Engineer: How does an antibody cover a mostly helical site where charged and nonpolar side chains lie close together, without burying a charge unpaired? The target is a C_GCAxxG_C_C family protein from Leptolinea.

Its sequence is: MNRVEKAIALHNSGFGCAQSVISVFCEELGVDPVIGQKMALGMGGGIGRSGEVCGALSGGVMVLGLKNGVSSMDGEANKTVKEKVYDLDQEFLKEFKERNGAIRCNDILGFDMNDPEARTVAKEKGIFSRVCNGCIQNSVEILEKMITR

The starting Fv is: VH: EVQLQESGPSLVKPSQTLSLTCSVTGDSRLLLGWSWIRKFPGNKLEYMGYITTSGSTFYHPSLKSRISITRDTSKNQHYLQLSSVTTEDTATYYCANRYLDYWGEGTLVTVSA VL: DIVLTQSPATLSVTPGDSVSLSCRASQSITKNLHWYQQKSHESPRLLIKYASQLESGIPSRFSGSGSGTDFTLSINSVETEDFGMYFCQQDIPPRYTFGGGTKLEIK

The two are predicted to dock like this:
Amino acid sequence: MNRVEKAIALHNSGFGCAQSVISVFCEELGVDPVIGQKMALGMGGGIGRSGEVCGALSGGVMVLGLKNGVSSMDGEANKTVKEKVYDLDQEFLKEFKERNGAIRCNDILGFDMNDPEARTVAKEKGIFSRVCNGCIQNSVEILEKMITR
Amino acid sequence: EVQLQESGPSLVKPSQTLSLTCSVTGDSRLLLGWSWIRKFPGNKLEYMGYITTSGSTFYHPSLKSRISITRDTSKNQHYLQLSSVTTEDTATYYCANRYLDYWGEGTLVTVSA
Amino acid sequence: DIVLTQSPATLSVTPGDSVSLSCRASQSITKNLHWYQQKSHESPRLLIKYASQLESGIPSRFSGSGSGTDFTLSINSVETEDFGMYFCQQDIPPRYTFGGGTKLEIK
Repeated sequence: MNRVEKAIALHNSGFGCAQSVISVFCEELGVDPVIGQKMALGMGGGIGRSGEVCGALSGGVMVLGLKNGVSSMDGEANKTVKEKVYDLDQEFLKEFKERNGAIRCNDILGFDMNDPEARTVAKEKGIFSRVCNGCIQNSVEILEKMITR
Repeated sequence: EVQLQESGPSLVKPSQTLSLTCSVTGDSRLLLGWSWIRKFPGNKLEYMGYITTSGSTFYHPSLKSRISITRDTSKNQHYLQLSSVTTEDTATYYCANRYLDYWGEGTLVTVSA
Repeated sequence: DIVLTQSPATLSVTPGDSVSLSCRASQSITKNLHWYQQKSHESPRLLIKYASQLESGIPSRFSGSGSGTDFTLSINSVETEDFGMYFCQQDIPPRYTFGGGTKLEIK
């Protein structure tokens, strides 16, 4: 299975969107996937079901940090790395928004993620698979392009 | 069960505002938001925009300056307004839910002098 | 905007034939591709959601496949009630688009 297929399989088995994205990059980046999954868990549902930043986006930001982020006691070196990583994050966010139409879960889904009645209807209609798996695929594809440059 | 029904004028003059109503009967919670679609002569479908359960709207960019989608939750109704119409706006107009698994019957609107 | 290109524009068949309808997206839409049928004087009816998931109440002779940019609707052994228009639709928020349609008609 390629990365996209693995990420969607993880999401379909119950992992959050951010966990699904970060997990398929962990091996290449030398990161224990369990640690990555623990770090990313709270980013699901647009930060704990608040419907804010999509977990597929925040998981991708974490991947870019893992690939490119190094901190030290040297303040000038830290500033240089931070600016580089922030530029990559902005590029990723722009491409993610162009492909998915928005960056917040509530805007992508079109309803309040924290409304349990709306969630129940959405689950019964398969809306999370229709929408969130697409966001995961887009995030992984953008990241694959960005990390091979 | 849930049903959607469009209503409004069948003939509108150029430069006027087209106004349509979608009336919802049954369990409106199944809809998860509401949208308007139109079908032009020649069978071309255009997604016009939607309104969410929280009242946020999203419009097709080509229509953004002319379109307004609003709702009245107490009447279980949603509205389309399309301003400054031309003969190119002649189409069958459908209301549907956000995810397009429930559709109204459609209403033909002709724009002519 | 994401453009959906359907082909062929018209497909003439005899009942009992098996057919495939194509939908191609101008950029990856993952599996966010849905298929609708519209018969004369009726509203569109959802057939296939999420590229390959058959909607409840739709006959099993309909099936869908594809991901990314290339999608196919298949009808195994066309029946007389299947003639009409078929549209693909993508729903990457906020802008949904439809394909130009394929007319399935009796030969």

Analyst: All structures and outcomes here are computed, with no binding measurements behind them. Numbering runs sequentially along each chain, not by an antibody scheme. Binder residues carry VH or VL, and the rest are the target's. Each design is built on and compared with the best so far, the template.

Engineer: VL Y50 in CDR-L2 lies against target R130. What does VL Y50->R do?

Analyst: Predicted affinity decreases, and no reliable pose emerges. Putting a positive charge beside R130 plausibly causes repulsion.

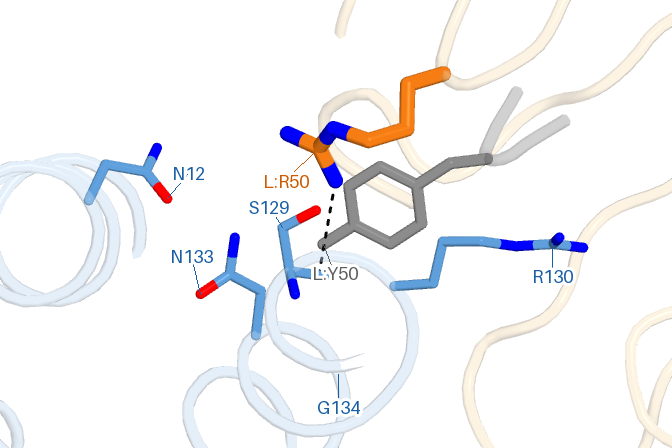
VL Y50->R near target S129, R130 and N133, with the old side chain gray, the new one orange and target residues blue. Throughout, dashed lines are the polar contacts of just the one model drawn; some don't hold up in repeat predictions, and the text doesn't count them.

Engineer: VH Y99 in CDR-H3 hydrogen-bonds to the target's L109 backbone and contacts I127 and V131. What about VH Y99->G?

Analyst: That is expected to hurt, and the binder's placement becomes uncertain. Glycine has no side chain, so it probably forfeits both the hydrogen bond and the nonpolar packing.

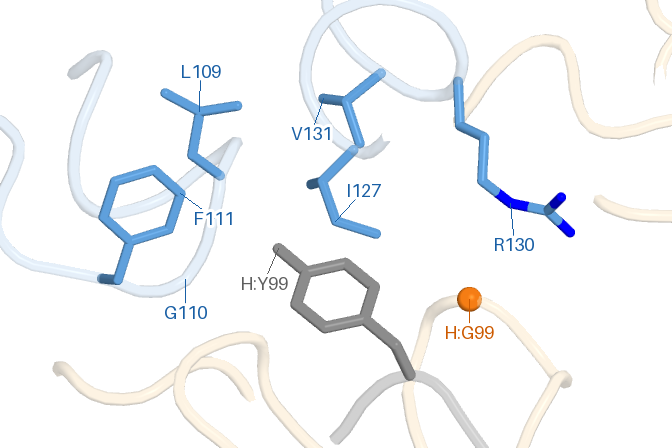
VH Y99->G near target L109, I127 and V131.

Engineer: Take VH L30->Y, VH F58->Y and VL N32->T together. The leucine grazes target V121 and K125, the phenylalanine rests on D107, and the asparagine hydrogen-bonds to the R130 backbone.

Analyst: The design ranks lower, without a dependable pose. Threonine may be too short to keep the backbone bond, but any of the three could be responsible.

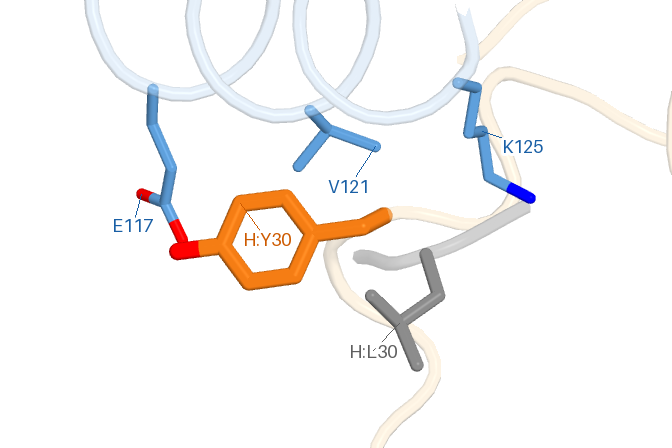
VH L30->Y, overlaid on the template's pose, near target E117, V121 and K125.

Engineer: Suppose VH N97->I, at a CDR-H3 position with no lasting target contact, accompanies VL Y50->F, at the ring against R130.

Analyst: Computed binding goes down, and the complex has no trustworthy geometry. Losing the tyrosine hydroxyl could matter, as could reshaping CDR-H3. The starting design remains the template.

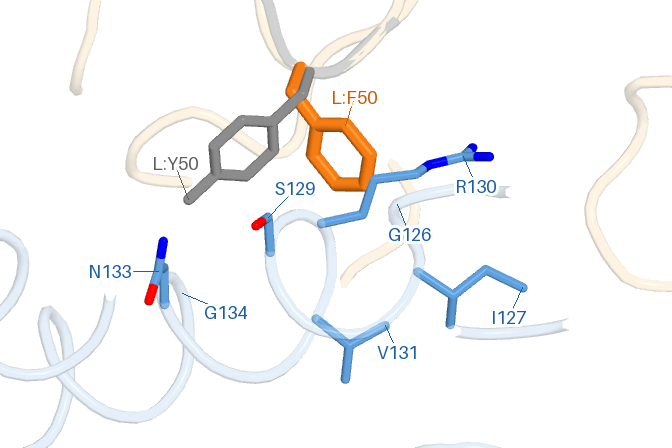
VL Y50->F, overlaid on the template's pose, near target S129, R130 and N133.

Engineer: VH L32 in CDR-H1 touches target A118, V121 and A122. How does VH L32->F fare?

Analyst: It outperforms in silico and becomes the template. The ring keeps those contacts and adds G110, F111 and I127, suggesting that it fills this nonpolar patch more completely. The pose also shifts: VH L30 settles against E117 and A118, and VH S54 hydrogen-bonds to D107, while VH R98 loses its bond to the L109 backbone.

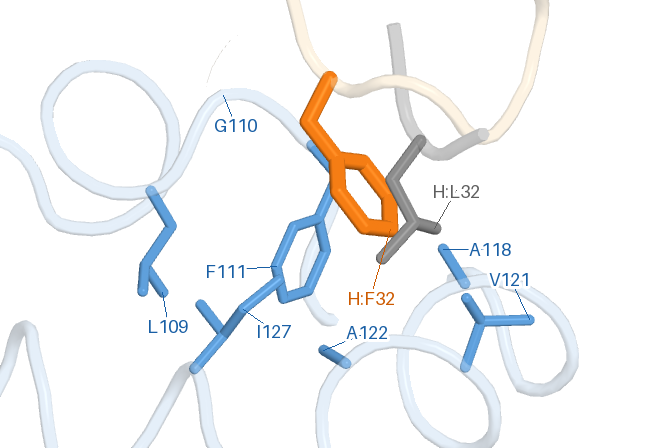
VH L32->F among target F111, V121, A122 and I127.

Engineer: In that pose, VH T53 in CDR-H2 hydrogen-bonds to the target's G110 backbone. VL P93 in CDR-L3 touches N100 and bonds through its backbone to N138. What follows from VH T53->D with VL P93->I?

Analyst: Predicted affinity increases, so both carry forward. VH D53 only skims G110, and VL I93 only skims N138. VL P94 trades R99 for N100, and VH F32 loses G110 and A118. These contacts do not explain the gain, and neither substitution can be credited alone.

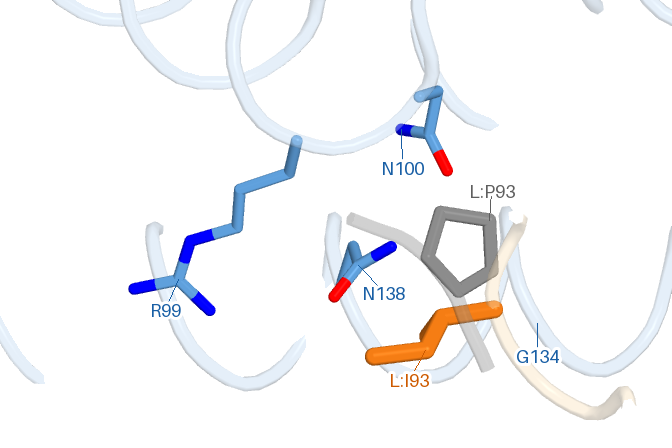
VL P93->I near target R99, N100 and N138.

Engineer: What about VH D53->S with VL Y50->E? The aspartate brushes target G110, and the tyrosine lies across S129 and R130.

Analyst: Computed binding is about level, and the template stays. Serine still brushes G110, while glutamate hydrogen-bonds to S129 and remains against R130. An acid may suit this basic neighbor well enough to offset losing the ring, though the two substitutions could mask each other.

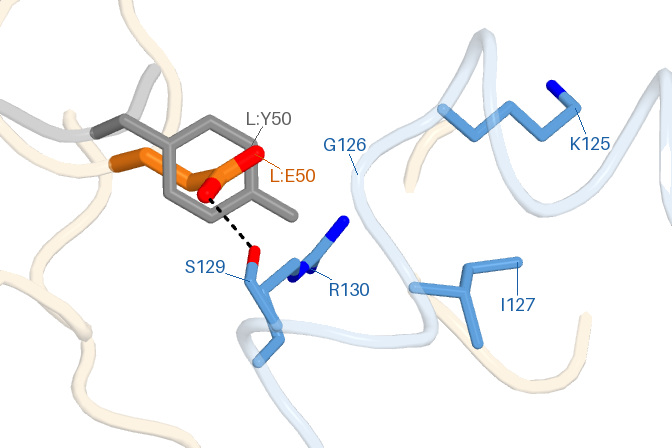
VL Y50->E near target S129 and R130.

Engineer: The other chain's tyrosine, VH Y50 in CDR-H2, lightly touches target N100 and I108. What happens with VH Y50->R?

Analyst: It ranks lower. The arginine finds no consistent partner on the target, so it may bring an uncompensated charge where a ring fits more comfortably.

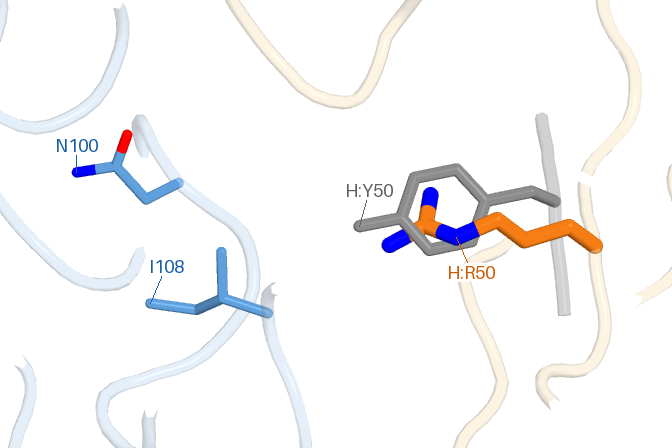
VH Y50->R near target N100 and I108.

Engineer: Consider VH D53->Y with VH Y102->K. The old residues make only glancing contact, with target G110 and K125 respectively.

Analyst: The pair underperforms in silico. VH Y53 hardly reaches G110, and VH K102 holds no stable contact. Elsewhere VH R29 gains a salt bridge to D115, but VH D27 approaches the similarly charged E117. Repulsion there, or between the new lysine and K125, might contribute.

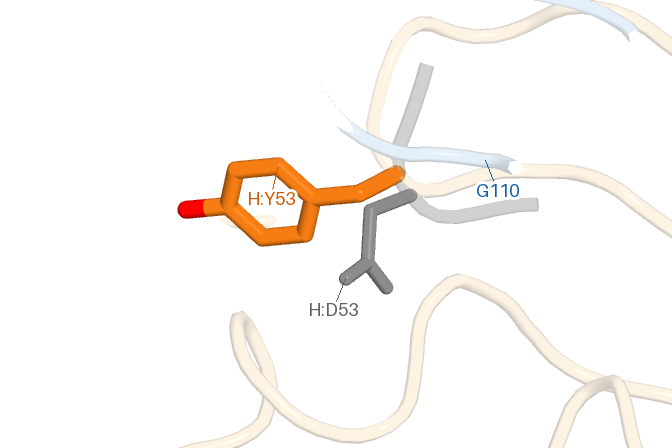
VH D53->Y beside target G110.

Engineer: How about VH F32->N, VH T57->N and VL Y50->R? The phenylalanine contacts target F111, V121, A122 and I127, the threonine grazes G101, and the tyrosine covers S129 and R130.

Analyst: Predicted affinity decreases sharply, with no credible pose. VL Y50->R already ranks lower alone on the starting design, and a small polar amide facing the nonpolar patch likely adds to the cost. The part played by VH T57->N is unknown.

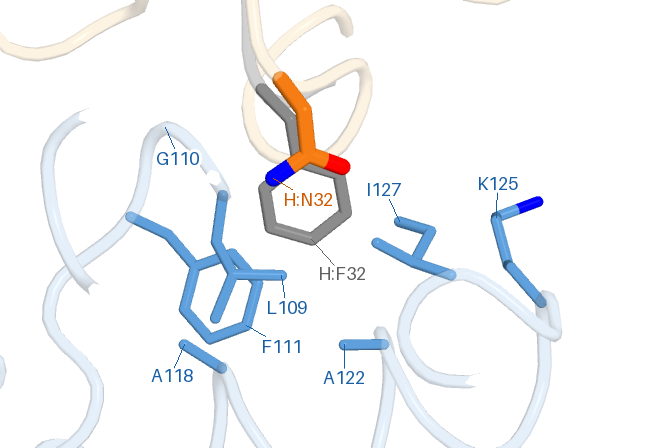
VH F32->N near target F111, A122 and I127.

Engineer: VH L30 sits against target E117, A118 and V121, VH D101 forms a salt bridge with K125, and VL T30 touches I8. What do VH L30->F, VH D101->W and VL T30->F give?

Analyst: Together they are expected to hurt. Both phenylalanines keep the existing partners, while tryptophan lies against K125 and I127 in place of the salt bridge. The extra aromatic surface may not repay the lost charge pair, though that effect is not isolated.

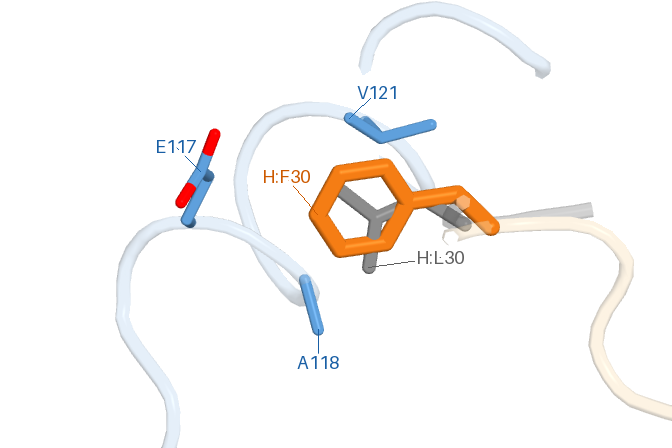
VH L30->F against target E117, A118 and V121.

Engineer: And VH F32->L with VH Y102->D? One ring occupies the patch around target F111, and the other just reaches K125.

Analyst: Computed binding goes down. Leucine keeps F111 and A122 but loses V121 and I127, and VH L30 comes away from E117 and A118. The aspartate remains marginal to K125. Poorer filling of the patch is a likely cause, consistent with the earlier comparison of leucine and phenylalanine.

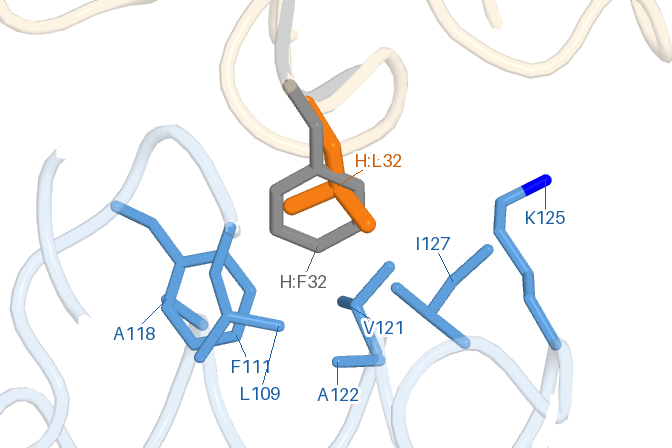
VH F32->L among target F111, V121, A122 and I127.

Engineer: Suppose VH F32->L, on that same patch, comes with VH T52->V and VL I92->T. The old threonine contacts target G110, and the isoleucine contacts G134.

Analyst: This design ranks lower than the template. Leucine holds F111, V121 and A122 but misses I127, and VH L30 again loses E117 and A118. Valine keeps G110, and the VL T92 backbone bonds to N138. The missing ring is again a suspect, though the other substitutions may contribute.

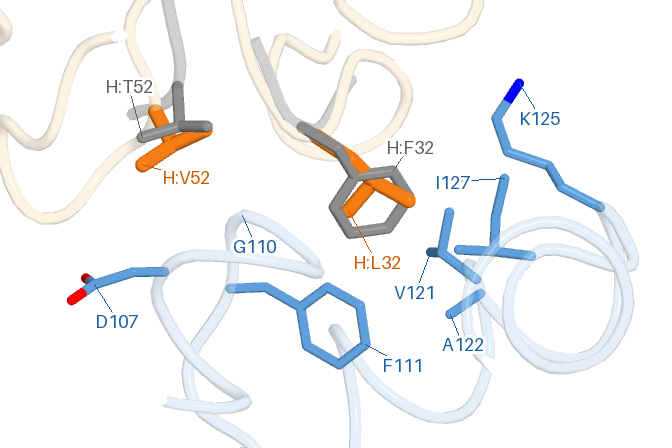
VH F32->L and VH T52->V near target G110, F111, V121 and I127.

Engineer: What does VH D53->R do alone, given the aspartate's faint contact with target G110?

Analyst: It underperforms in silico. Arginine touches G110 just as faintly, and VH F32 regains A118, so the contacts offer no explanation. Bulk may matter, since the designs with arginine or tyrosine here fall behind while the one with serine holds level.

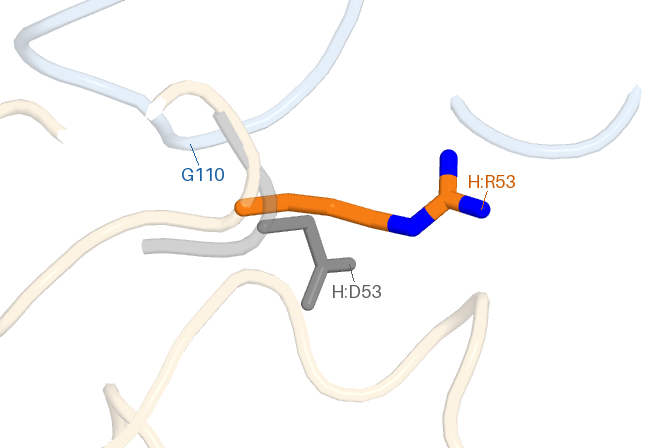
VH D53->R beside target G110.

Engineer: VL D91 in CDR-L3 forms a salt bridge with target R130. What is the effect of VL D91->G?

Analyst: Predicted affinity decreases. Glycine scarcely meets R130, and a new hydrogen bond from VL T30 to Q137 apparently cannot make up for leaving the arginine without this countercharge.

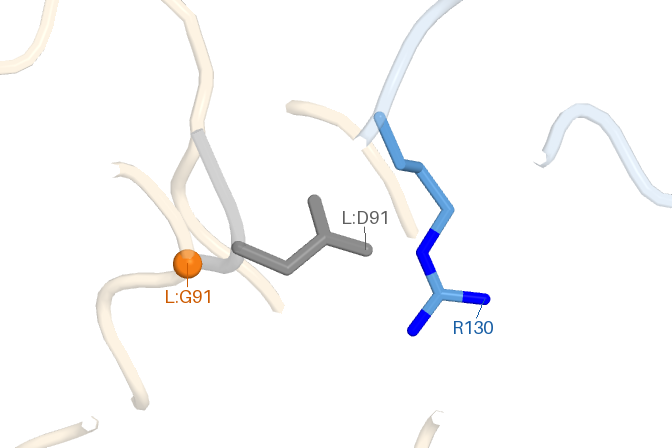
VL D91->G beside target R130.

Engineer: In the same loop, VL P94 rests against target N100. How does VL P94->A compare?

Analyst: Computed binding goes up by a large margin, making this the template. Alanine keeps the N100 contact and adds a backbone-to-backbone hydrogen bond with R99. Proline lacks an amide hydrogen and restricts the loop, so alanine may supply a donor or the freedom to align the bond. VL T30 also bonds to Q137 and VH F32 regains A118, while VH S56 loses a hydrogen bond to D107.

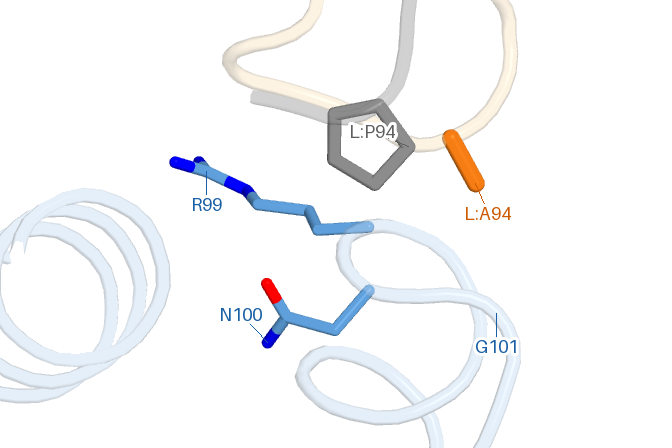
VL P94->A near target R99, N100 and G101.

Engineer: What about VL Q53->T, VL I92->V and VL Y96->A? The isoleucine touches target G134 and Q137 and bonds through its backbone to N138. The other two have no persistent target contact.

Analyst: The combination ranks higher and is kept. Valine retains the N138 bond without the G134 and Q137 packing, and the other two positions still do not engage the target. The contacts leave the gain unexplained, and no substitution is isolated.

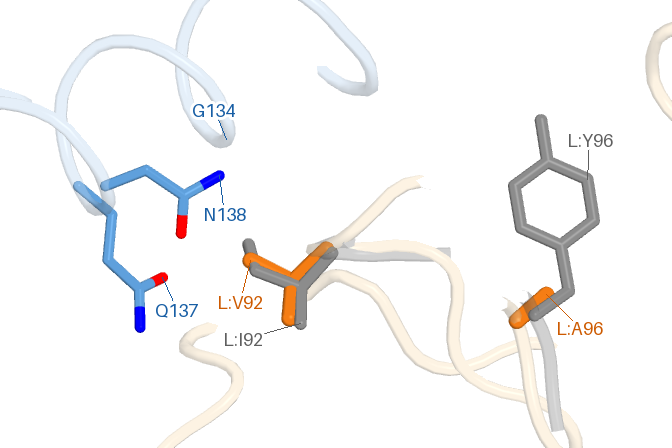
VL I92->V and VL Y96->A near target G134, Q137 and N138.

Engineer: Which design is best overall?

Analyst: That one, which ranks far higher than the start and has a confidently predicted interface. It carries VH L32->F, VH T53->D, VL Q53->T, VL I92->V, VL P93->I, VL P94->A and VL Y96->A.

Its sequence is: VH: EVQLQESGPSLVKPSQTLSLTCSVTGDSRLLFGWSWIRKFPGNKLEYMGYITDSGSTFYHPSLKSRISITRDTSKNQHYLQLSSVTTEDTATYYCANRYLDYWGEGTLVTVSA VL: DIVLTQSPATLSVTPGDSVSLSCRASQSITKNLHWYQQKSHESPRLLIKYASTLESGIPSRFSGSGSGTDFTLSINSVETEDFGMYFCQQDVIARATFGGGTKLEIK

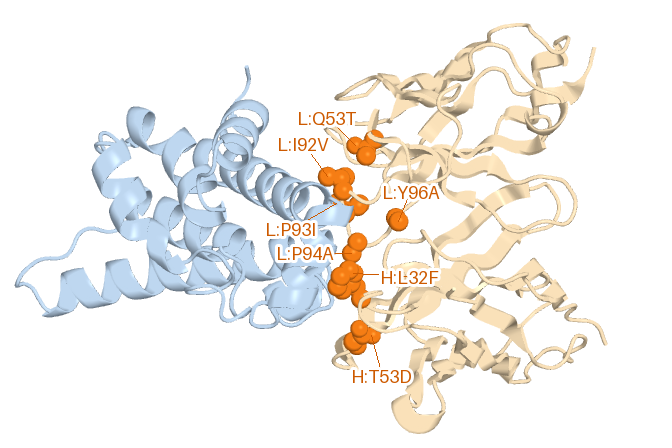
The whole final complex, with the target pale blue, the binder pale orange and side chains that differ from the start as orange spheres.

Engineer: So what does this target want from a binder?

Analyst: The predictions favor aromatic rings on its nonpolar surface: phenylalanine at VH 32 against F111, V121, A122 and I127, and tyrosine at VH 99, which covers I127 and V131 while bonding to the L109 backbone. They favor acids opposite its basic residues, with VL D91 pairing with R130 and, less certainly, VH D101 with K125. Alanine is preferred to proline at VL 94, where the backbone can bond to R99. At VL 50, tyrosine lies against S129 and R130 and bonds to N133, and glutamate may be tolerated.

They disfavor arginine at VL 50, VH 50 and VH 53, glycine in place of VH Y99 or VL D91, and a smaller side chain at VH 32.